How does a 71-residue minibinder sit on a bacterial toxin? Here it lays two helices across the target, the RelE/ParE family toxin of a type II toxin-antitoxin system from Thomasclavelia ramosa, possibly one domain of it. The two chains are these.

Target sequence: MYMEESKYKVVITDQANEDIENILDYIDRNFYNPDINEKLVSMLETQVKTLSLFPEINRVRLVRKERDIRVAMLMNYLICYYIDYEKNTVNIIRVFHELEDYEYKLVVH

Starting design: MYEEMLQALISQFRNLAQLLIVLIRMMESGEGLSDEDIRRIIELIFEVIRQIISTIAEIIREAEEEEEEEQ

Backbone model:
């Protein structure tokens, strides 16, 4: 069977966009190397492409509001997302630093 | 300076390993996947390899710049 039906649309929520912007600002303040931010953005783009094709590449880590939350690792950061199989979307809901208690923050909010 | 680039490099190798495992499973199974999907994962693998090469080059360039400044 020759079909091109497994590609998912990746949606980044407003909160996840804010998380990403805050991370880029933090890096600017703490490392004095613009090449690091460019590297991070490039790696994020590759992750988005990967999730679009293979959204199940990362395990389910917890369940929130009846959604299976998966985590993709990128440098010191955790990209939290879930898959909507009805809409064929990957929904990136948060991006946390690995030292944050993401399980607590996802449950409380 | 090197710590951030090393974190990037480690993450890039992790991503490469994940993509290689997916590719291997596709080749062993073939179930539900098209030739187009295989081509796309190979393109992602090469994209990650290029990122790894770029990161290594930046690490080398920074090391060379430090030697010049010490002289």
């Amino acid at each position: 069977m020759y079909m091109e039906e497994s590609k998912y649309k990746v949606v980044i929520t407003d909160q996840a966009n804010e998380d990403i912007e805050n991370i880029l600002d933090y890096i600017d303040r703490n490392f004095y190397n613009p090449d690091i931010n460019e590297k991070l953005v490039s790696m994020l783009e590759t992750q988005v492409k990967t999730l679009s094709l293979f959204p199940e590449i990362n395990r389910v880590r917890l369940v929130r509001k009846e959604r299976d939350i998966r985590v993709a690792m990128l440098m010191n950061y955790l990209i939290c997302y879930y898959i909507d199989y009805e809409k064929n979307t990957v929904n990136i809901i948060r991006v946390f630093h690995e030292l944050e208690d993401y399980e607590y923050k996802l449950v409380v909010h | 300076m090197y710590e951030e680039m090393l974190q990037a490099l480690i993450s890039q190798f992790r991503n490469l390993a994940q993509l290689l495992i997916v590719l291997i499973r596709m080749m062993e199974s073939g179930e539900g996947l098209s030739d187009e999907d295989i081509r796309r994962i190979i393109e992602l693998i090469f994209e990650v390899i290029r990122q790894i090469i770029s990161t290594i080059a930046e690490i080398i360039r920074e090391a060379e710049e430090e030697e010049e400044e010490e002289q």

On the first helix, binder Glu4 and Met5 cover target Phe31, Asp35 and Ile36, Ser11 hydrogen-bonds to the backbone of target Met75, and Val22 and Met26 lie against target Phe54. On the second, binder Glu47 pairs with target Lys49, Gln51 hydrogen-bonds to target Ser42 and Thr46, and Glu58 pairs with target Lys39. Binder Arg40 sits close to target Lys7, which has the same charge. Both the structures and the binding outcomes are computed from modelled interfaces, not measured.

## Variant 1: Asn15His/Val22Lys

What happens when two positions on the first helix change together? In the baseline, Asn15 makes only marginal contact with target Thr46, Gln47 and Thr50, while Val22 lies against target Phe54 and Ile57.

Prediction: the variant is predicted to bind more tightly, and it becomes the new baseline. His15 now rests on target Thr46 and Gln47 and hydrogen-bonds to Thr50. Lys22 keeps Phe54 but gives up Ile57. A likely reason is that histidine is larger than asparagine and still polar, which suits these polar neighbors. The share due to Lys22 is not isolated.

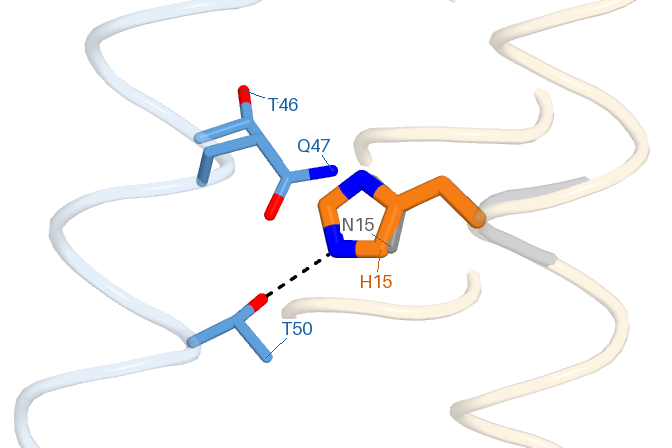
Close-up of Asn15His, with the old side chain in gray, the new one in orange and target Thr46, Gln47 and Thr50 in blue. In every panel, a dashed line is a polar contact in that particular model; some don't hold up in repeat predictions, and the text doesn't count them.

## Variant 2: Leu19Ile/Met26Leu/Glu36Ala/Leu44Val

Can greasy side chains be swapped for close relatives? Leu19 hardly meets target Thr50, Met26 covers target Phe54, and Leu44 lies on target Lys49 and Thr50. The fourth residue, Glu36, sits near target Glu4, a like charge.

Prediction: this one is predicted to bind far more weakly, so the baseline stays. The model finds no reliable placement for it, which leaves no new contacts to read. Valine is smaller than leucine and may cover less at position 44, but with four mutations at once that is only a possibility.

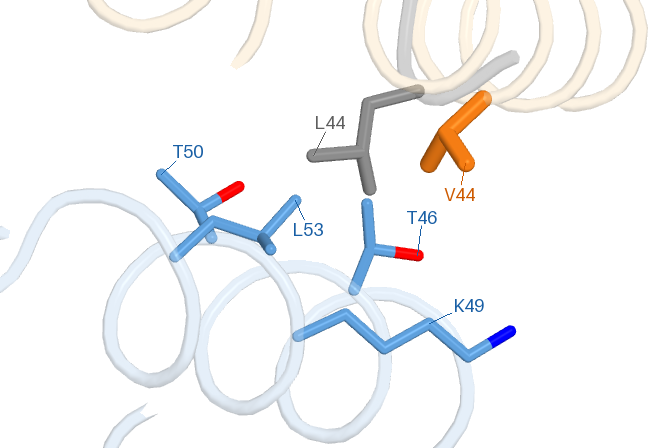
Close-up of Leu44Val laid onto the earlier design's pose, with target Thr46, Lys49, Thr50 and Leu53.

## Variant 3: Met5Asp/Gln7Glu/Thr55Phe/Glu62Asp

What if the first helix gains acids near its start while the second gains an aromatic ring? Met5 covers target Asp35, Ile36 and Lys39, and Gln7 lies on target Asn76. Thr55 hydrogen-bonds to target Lys39, and Glu62 to target Asn33.

Prediction: far weaker binding is predicted, and the baseline is kept. The binder shifts. Asp5 hydrogen-bonds to the backbone of target Tyr32 and Asn33 and also touches Phe31 and Ile36, yet Ala8 and Ser11 lose target Met75. Phe55 covers Lys39 without the hydrogen bond, Glu7 has no steady partner, and Asp62 only grazes Asn33. One plausible reading is that Asp5, small and charged, draws the helix toward polar partners at the expense of its other contacts.

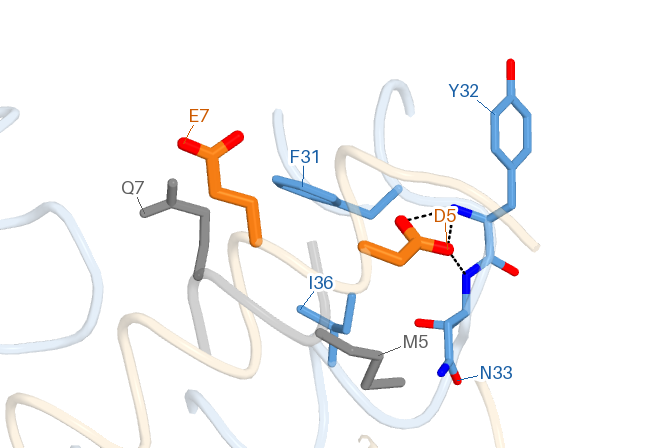
Close-up of Met5Asp/Gln7Glu, the old binder laid onto the new pose, with target Phe31, Tyr32, Asn33 and Ile36.

## Variant 4: Met5Ala/Gln7Gly/Leu44Ile/Glu67Arg

How much side chain can the interface give up? Met5 covers target Asp35, Ile36 and Lys39, Gln7 lies on target Asn76, and Leu44 on target Lys49 and Thr50. Glu67 has no steady target contact.

Prediction: the variant is predicted to bind far more weakly than the baseline, which carries on unchanged. The modelled placement is not trustworthy, so the new contacts stay unknown. Ala5 and Gly7 both remove bulk, and that may cost cover, but no single mutation can be blamed.

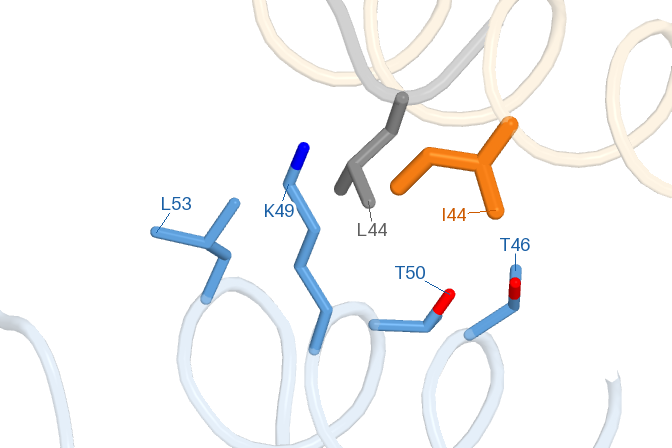
Close-up of Leu44Ile, with target Thr46, Lys49, Thr50 and Leu53.

## Variant 5: Glu4Ala/Lys22Glu

What do the two ends of the first helix contribute? Glu4 lies over target Phe31 and Ile36, and Lys22 against target Phe54.

Prediction: binding is predicted to be far weaker, and the baseline holds. Again no dependable pose emerges. Alanine is probably too short to cover Phe31 and Ile36 as glutamate does, though the charge reversal at position 22 may matter just as much.

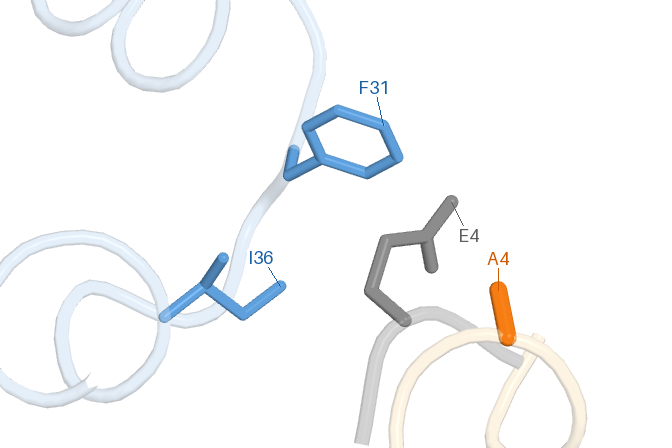
Close-up of Glu4Ala laid onto the earlier design's pose, with target Phe31 and Ile36.

## Variant 6: Glu4Lys/Glu36Ser/Gln51Val/Glu58Gln

Which polar contacts can be traded away? Glu4 covers target Phe31 and Ile36. Glu36 sits near the like charge of target Glu4. Gln51 hydrogen-bonds to target Thr46 and to both the side chain and backbone of Ser42. Glu58 forms a salt bridge with target Lys39, with the like charge of Asp35 close by.

Prediction: a far weaker binder is predicted, leaving the baseline in place. The pose shifts: Lys4 moves to target Tyr32, Ser36 and Val51 have no steady contact, and Gln58 hydrogen-bonds to Asp35. Glu47 and Thr55 also lose their hydrogen bonds. Valine's side chain cannot hydrogen-bond, which probably contributes to the loss at Ser42 and Thr46.

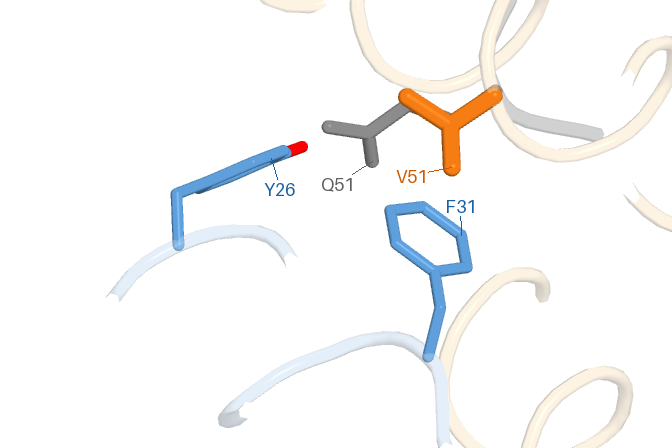
Close-up of Gln51Val, the old binder laid onto the new pose, with target Tyr26 and Phe31.

## Variant 7: Gln12Asp/Glu36Gln/Glu47Lys/Arg61Gly

What if a charge is reversed beside a lysine? Glu47 pairs with target Lys49 and hydrogen-bonds to Thr46. Gln12 lies on target Met43, Glu36 is near target Glu4, and Arg61 brushes target Asp35.

Prediction: the variant is predicted to bind far more weakly, and the baseline remains. No settled pose comes out of the modelling. Lys47 would bring a positive charge toward Lys49, so repulsion is a likely factor, if not a proven one.

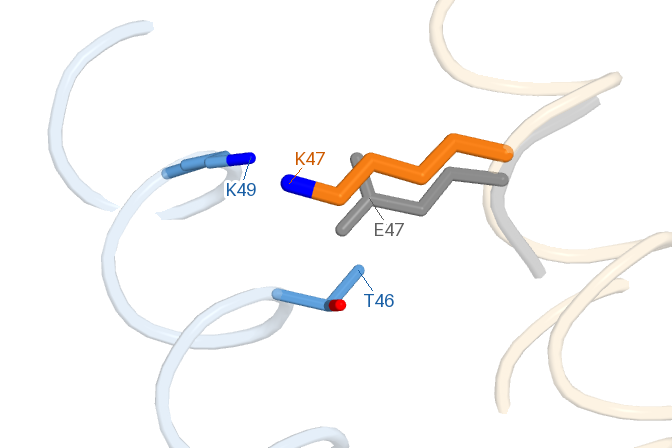
Close-up of Glu47Lys laid onto the earlier design's pose, with target Thr46 and Lys49.

## Variant 8: Lys22Phe/Thr55Tyr

Would aromatic rings help near target Phe54? Lys22 already lies against it, while Thr55 hydrogen-bonds to target Lys39.

Prediction: much weaker binding is predicted, so the baseline is not replaced. Tyr55 does reach target Phe54 and Ile57, but the pose shifts. Phe22 is left grazing target Asn76, Ser11 loses Met75, and His15 loses its packing on Thr46 and Gln47. Tyrosine is far bulkier than threonine, and making room for it may be what displaces the binder.

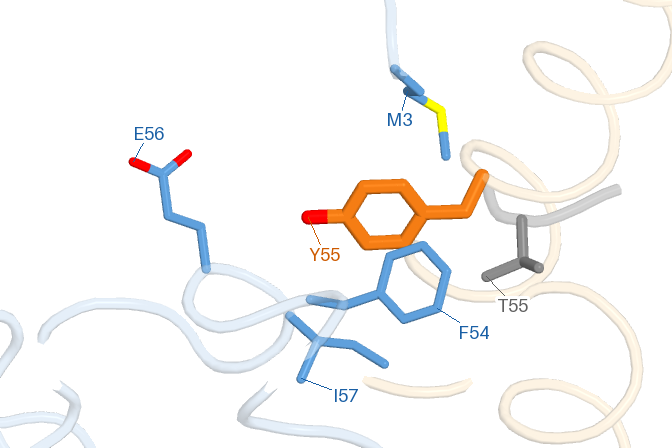
Close-up of Thr55Tyr, the old binder laid onto the new pose, with target Met3, Phe54, Glu56 and Ile57.

## Variant 9: Met5Phe/His15Thr/Glu36Tyr/Gln51Glu

Can different side chains hold the same contacts? Met5 covers target Asp35, Ile36 and Lys39. His15 packs on target Thr46 and Gln47 and hydrogen-bonds to Thr50. Glu36 is near target Glu4, and Gln51 hydrogen-bonds to target Ser42, backbone included, and Thr46.

Prediction: it is predicted to bind more weakly, and the baseline stays. Phe5 keeps Asp35 and Ile36, and Glu51 keeps Ser42 and Thr46 but not the Ser42 backbone. Thr15 holds only a hydrogen bond to Gln47, and Tyr36 barely meets target Lys7. Leu19 gains Phe54, while Ser11 loses Met75. Threonine is smaller than histidine, which may explain the thinner contact at position 15.

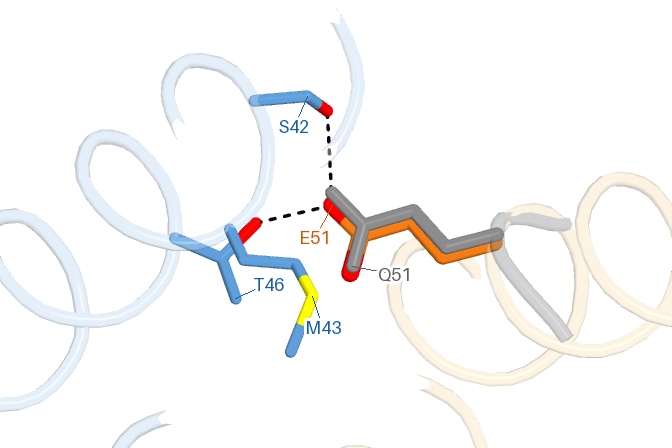
Close-up of Gln51Glu, with target Ser42, Met43 and Thr46.

## Variant 10: Leu19Ala/Ser34Met/Ile41Ala/Gln51His

What follows when two greasy residues shrink and a glutamine becomes a ring? Leu19 hardly touches target Thr50 and Ser34 hardly touches target Met3. Ile41 covers target Phe54, and Gln51 hydrogen-bonds to target Ser42 and Thr46.

Prediction: far weaker binding is predicted, and the baseline is retained. The model gives no pose worth interpreting. Ala41 would offer Phe54 less greasy surface than isoleucine, a reasonable but unisolated cause.

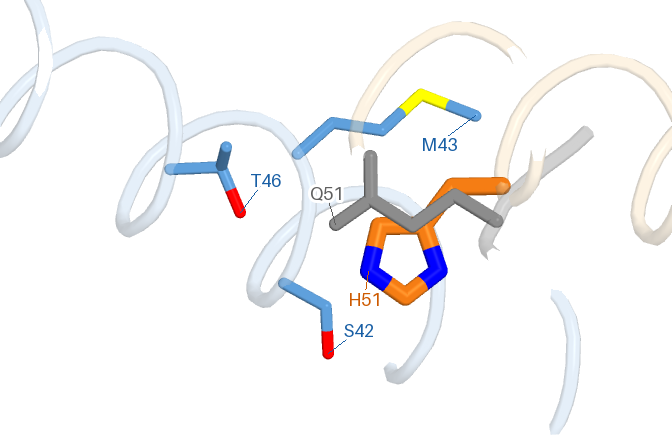
Close-up of Gln51His, with target Ser42, Met43 and Thr46.

## Variant 11: Met5Ala/Gln12Gly/Glu36Gln/Glu58Asp

Which of these four side chains does the interface need? Met5 covers target Asp35, Ile36 and Lys39, and Gln12 lies on target Met43. Glu36 is near target Glu4, and Glu58 pairs with target Lys39 close to Asp35.

Prediction: the variant is predicted to bind about as tightly as the baseline, which therefore stays. Ala5 has no steady contact, Gly12 just grazes Met43, and Gln36 just grazes target Glu4 and Glu5. Asp58 keeps its salt bridge with Lys39, presumably because the negative charge is preserved.

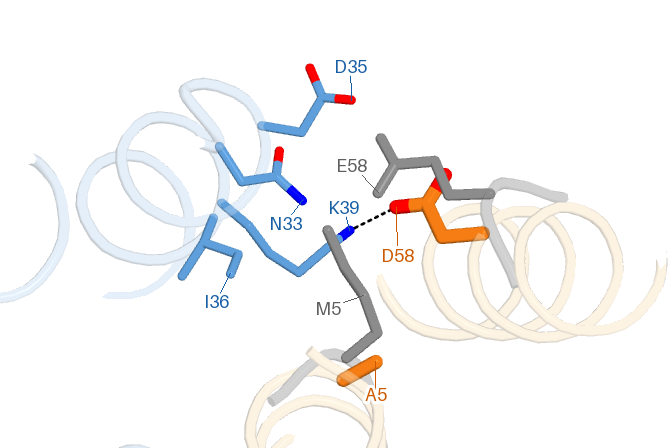
Close-up of Glu58Asp/Met5Ala, with target Asn33, Asp35, Ile36 and Lys39.

## Variant 12: Leu44Phe/Gln51Ile

What if the middle of the second helix turns greasier and bulkier? Leu44 lies on target Lys49 and Thr50, and Gln51 hydrogen-bonds to target Ser42 and Thr46.

Prediction: binding is predicted to fall far below the baseline, which is kept. No confident arrangement appears. Isoleucine's side chain cannot form Gln51's hydrogen bonds, a likely part of the cost, though Phe44 is changed too.

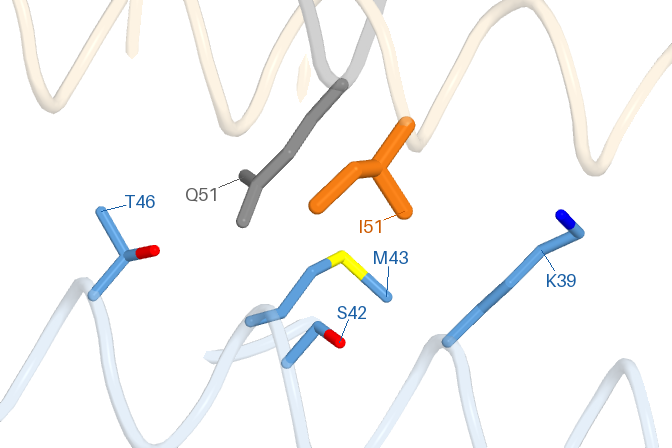
Close-up of Gln51Ile, with target Lys39, Ser42, Met43 and Thr46.

## Variant 13: Glu36Asn/Glu47Tyr

Can an aromatic ring stand in for an acid? Glu47 packs on target Thr46, hydrogen-bonds to it and pairs with Lys49. Glu36 sits near target Glu4.

Prediction: this variant is predicted to bind far more weakly, so the baseline continues. The modelled pose is unreliable. Tyrosine normally carries no charge to pair with Lys49, which probably hurts, with Asn36 a second, unseparated change.

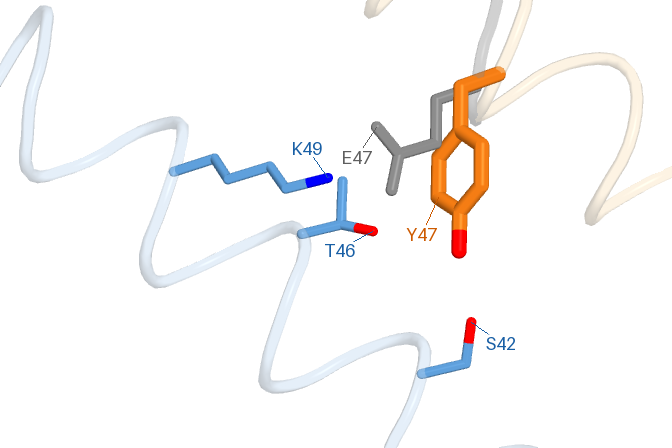
Close-up of Glu47Tyr laid onto the earlier design's pose, with target Ser42, Thr46 and Lys49.

## Variant 14: Ala8Gln/Arg14Tyr/Glu36Lys/Glu47Asp

Does a shorter acid work at position 47 while three other sites change? Ala8 lies on target Met43 and Met75, Arg14 on target Met73, and Glu36 near target Glu4. Glu47 holds target Thr46 and Lys49.

Prediction: far weaker binding is predicted, and the baseline survives. Gln8 and Tyr14 keep their predecessors' contacts, and Lys36 even gains a salt bridge with target Glu5. Asp47, however, only grazes Lys49, and Thr55 loses its hydrogen bond to Lys39. Aspartate's shorter side chain is a likely reason for the lost pairing, though these losses may not explain the whole drop.

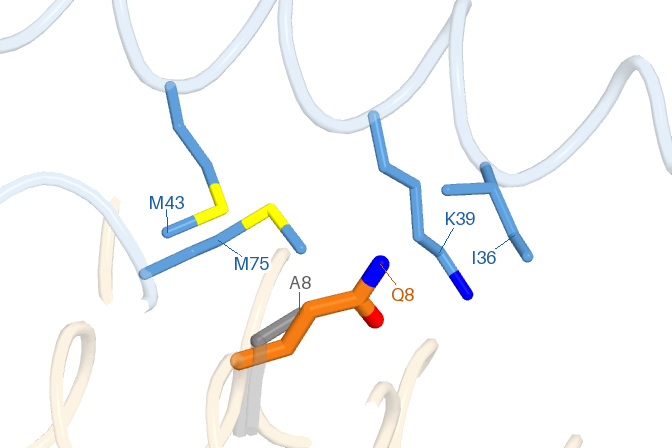
Close-up of Ala8Gln, with target Ile36, Lys39, Met43 and Met75.

## Variant 15: Gln7Gly/His15Arg/Glu36Gln/Asp37Arg

Is a longer, positive side chain welcome at position 15? His15 packs on target Thr46 and Gln47 and hydrogen-bonds to Thr50. Gln7 lies on target Asn76, Glu36 is near target Glu4, and Asp37 brushes target Met3.

Prediction: the variant is predicted to bind far more weakly, and the baseline is unchanged. The model commits to no pose. Arginine is larger than histidine and may not fit the same space, but the four mutations cannot be told apart.

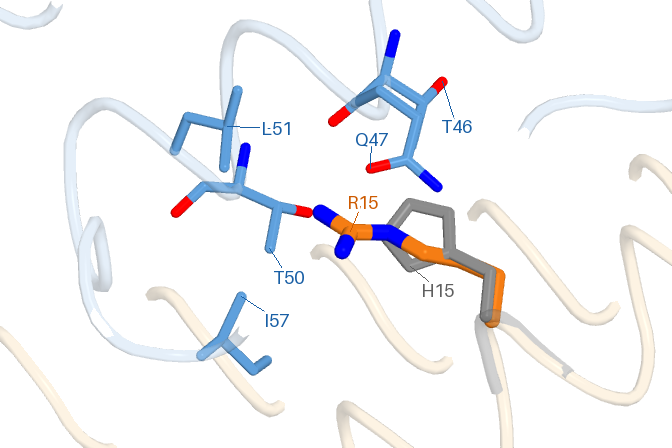
Close-up of His15Arg laid onto the earlier design's pose, with target Thr46, Gln47, Thr50, Leu51 and Ile57.

## Variant 16: Tyr2Arg/Gln12Gly/Asp37Arg/Arg40Glu

What if charges are reversed at the start of the second helix? Arg40 packs on target Leu53 but sits near the like charge of Lys7, and Asp37 barely meets target Met3. Gln12 lies on target Met43, and Tyr2 has no steady contact.

Prediction: it is predicted to bind more tightly, and it becomes the new baseline. Glu40 forms a salt bridge with Lys7 and keeps Leu53. Arg37 packs on target Glu5 and Phe54, and Leu44 gains Leu53. Gly12 only grazes Met43, and Arg2 still touches nothing steadily. The likeliest reason is better charge matching, with opposite charges now facing each other at Lys7.

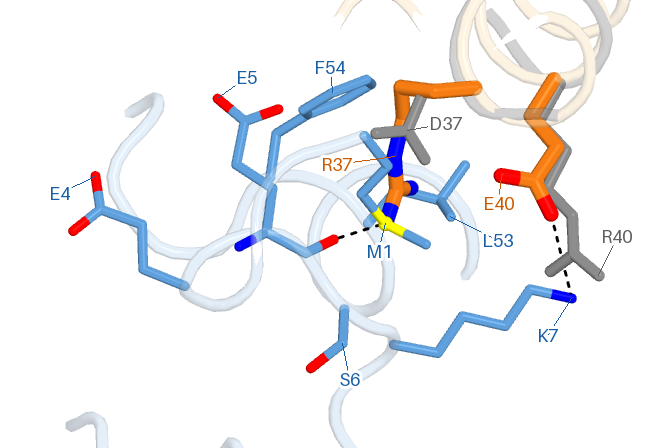
Close-up of Arg40Glu/Asp37Arg, with target Met1, Glu4, Glu5, Ser6, Lys7, Leu53 and Phe54.

## Variant 17: Met5Ala/Leu16Asn

What does a residue that never steadily touches the target do? Leu16 is one of those, while Met5 covers target Asp35 and Ile36.

Prediction: far weaker binding is predicted, and the baseline stands. No dependable pose results, and the baseline's contacts do not explain so large a drop. Asparagine is polar where leucine is greasy, so the harm may lie within the binder itself, but this is a guess.

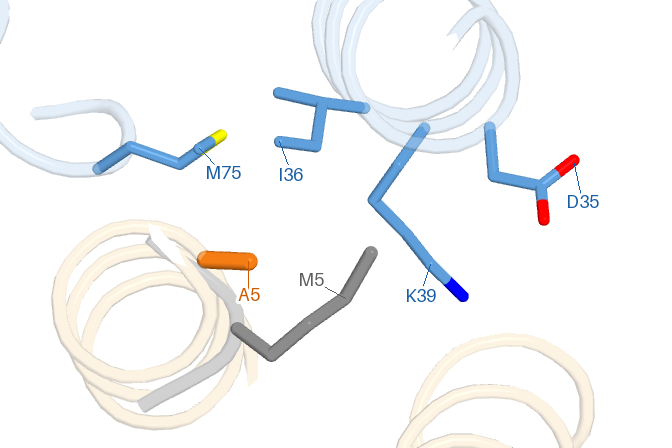
Close-up of Met5Ala laid onto the earlier design's pose, with target Asp35, Ile36, Lys39 and Met75.

## Variant 18: Glu4Ile/Ser11Asn/His15Ala/Glu58Tyr

How does the interface respond when four contacting residues change at once? Glu4 covers target Phe31 and Ile36. Ser11 packs on target Met75 and hydrogen-bonds to its backbone. His15 packs on target Thr46 and Gln47 and hydrogen-bonds to Gln47 and Thr50. Glu58 pairs with target Lys39.

Prediction: the variant is predicted to bind far more weakly, so the baseline is kept. Ile4 moves to target Met75 and Asn76, Asn11 keeps the backbone hydrogen bond, and Tyr58 hydrogen-bonds to Asn33 instead of pairing with Lys39. Ala15 touches nothing steadily, as expected of a side chain that is small and nonpolar. Met26 also loses Phe54.

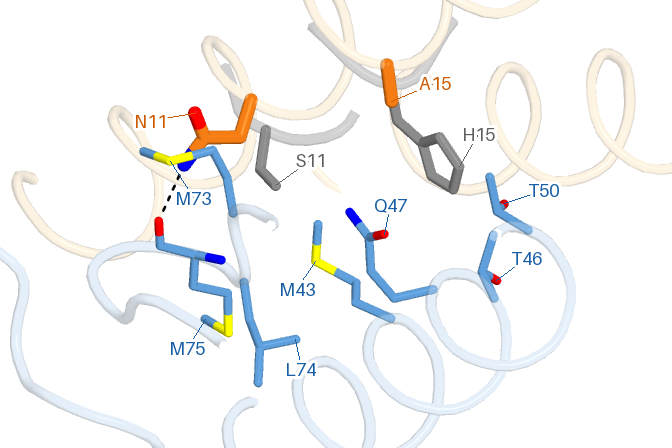
Close-up of Ser11Asn/His15Ala, with target Met43, Thr46, Gln47, Thr50, Met73, Leu74 and Met75.

## Variant 19: Met5Ala/Leu44Ile

Do two modest trims add up to something? Met5 covers target Asp35 and Ile36, and Leu44 lies on target Lys49, Thr50 and Leu53.

Prediction: binding is predicted to be far weaker, and the baseline is not displaced. The binder adopts a different pose, in which Ala5 touches target Phe31 and Ile44 keeps only Lys49. Isoleucine matches leucine in size but not in shape, which may reduce its cover, though Met5Ala could share the blame.

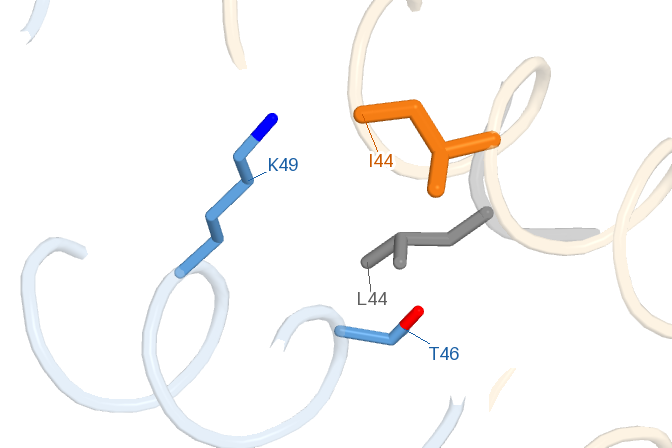
Close-up of Leu44Ile, the old binder laid onto the new pose, with target Thr46 and Lys49.

## What this target wants from a binder

The best design overall is therefore the baseline set by Tyr2Arg/Gln12Gly/Asp37Arg/Arg40Glu, which also carries Asn15His/Val22Lys. It is predicted to bind far more tightly than the starting design.

Final design: MREEMLQALISGFRHLAQLLIKLIRMMESGEGLSDERIREIIELIFEVIRQIISTIAEIIREAEEEEEEEQ

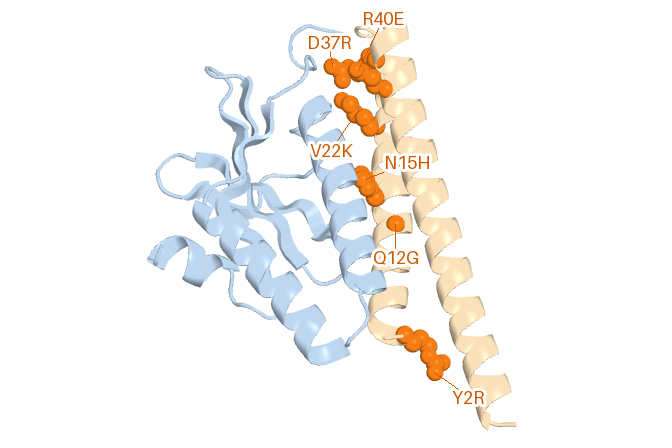
The whole final complex, with the target in pale blue, the binder in pale orange and the side chains that differ from the start as orange spheres.

What do the predictions favor? First, charges that match. An acid at binder position 40 suits target Lys7, and Glu47 suits target Lys49; lysine, tyrosine and even aspartate at 47 all appear in far weaker variants. Position 58 also seems to want an acid for target Lys39, and there aspartate is tolerated.

Second, polar side chains of the right size facing target Ser42, Thr46, Gln47 and Thr50. Histidine is the best choice seen at position 15, ahead of threonine, arginine and alanine. Glutamine at 51 outlasts valine, isoleucine, histidine and glutamate, although every one of those came with other mutations.

Third, fitted greasy cover. Leu44 sits on target Lys49, Thr50 and Leu53, and valine, isoleucine and phenylalanine there all accompany large losses. Ile41 and Met26 cover target Phe54 and are best left alone. Thr55 seems to want to stay small, since both aromatic replacements come with a shifted pose. Glu4, over target Phe31 and Ile36, has no successful replacement here.

Where is there freedom? Gln12Gly appears in one neutral variant and one improved one, so glutamine's contact with target Met43 looks dispensable. Met5Ala is tolerated in one combination but sits in several failing ones, so it calls for caution. Because most mutations were tried in groups, these are leanings rather than rules, and whether any of these designs really binds remains unknown.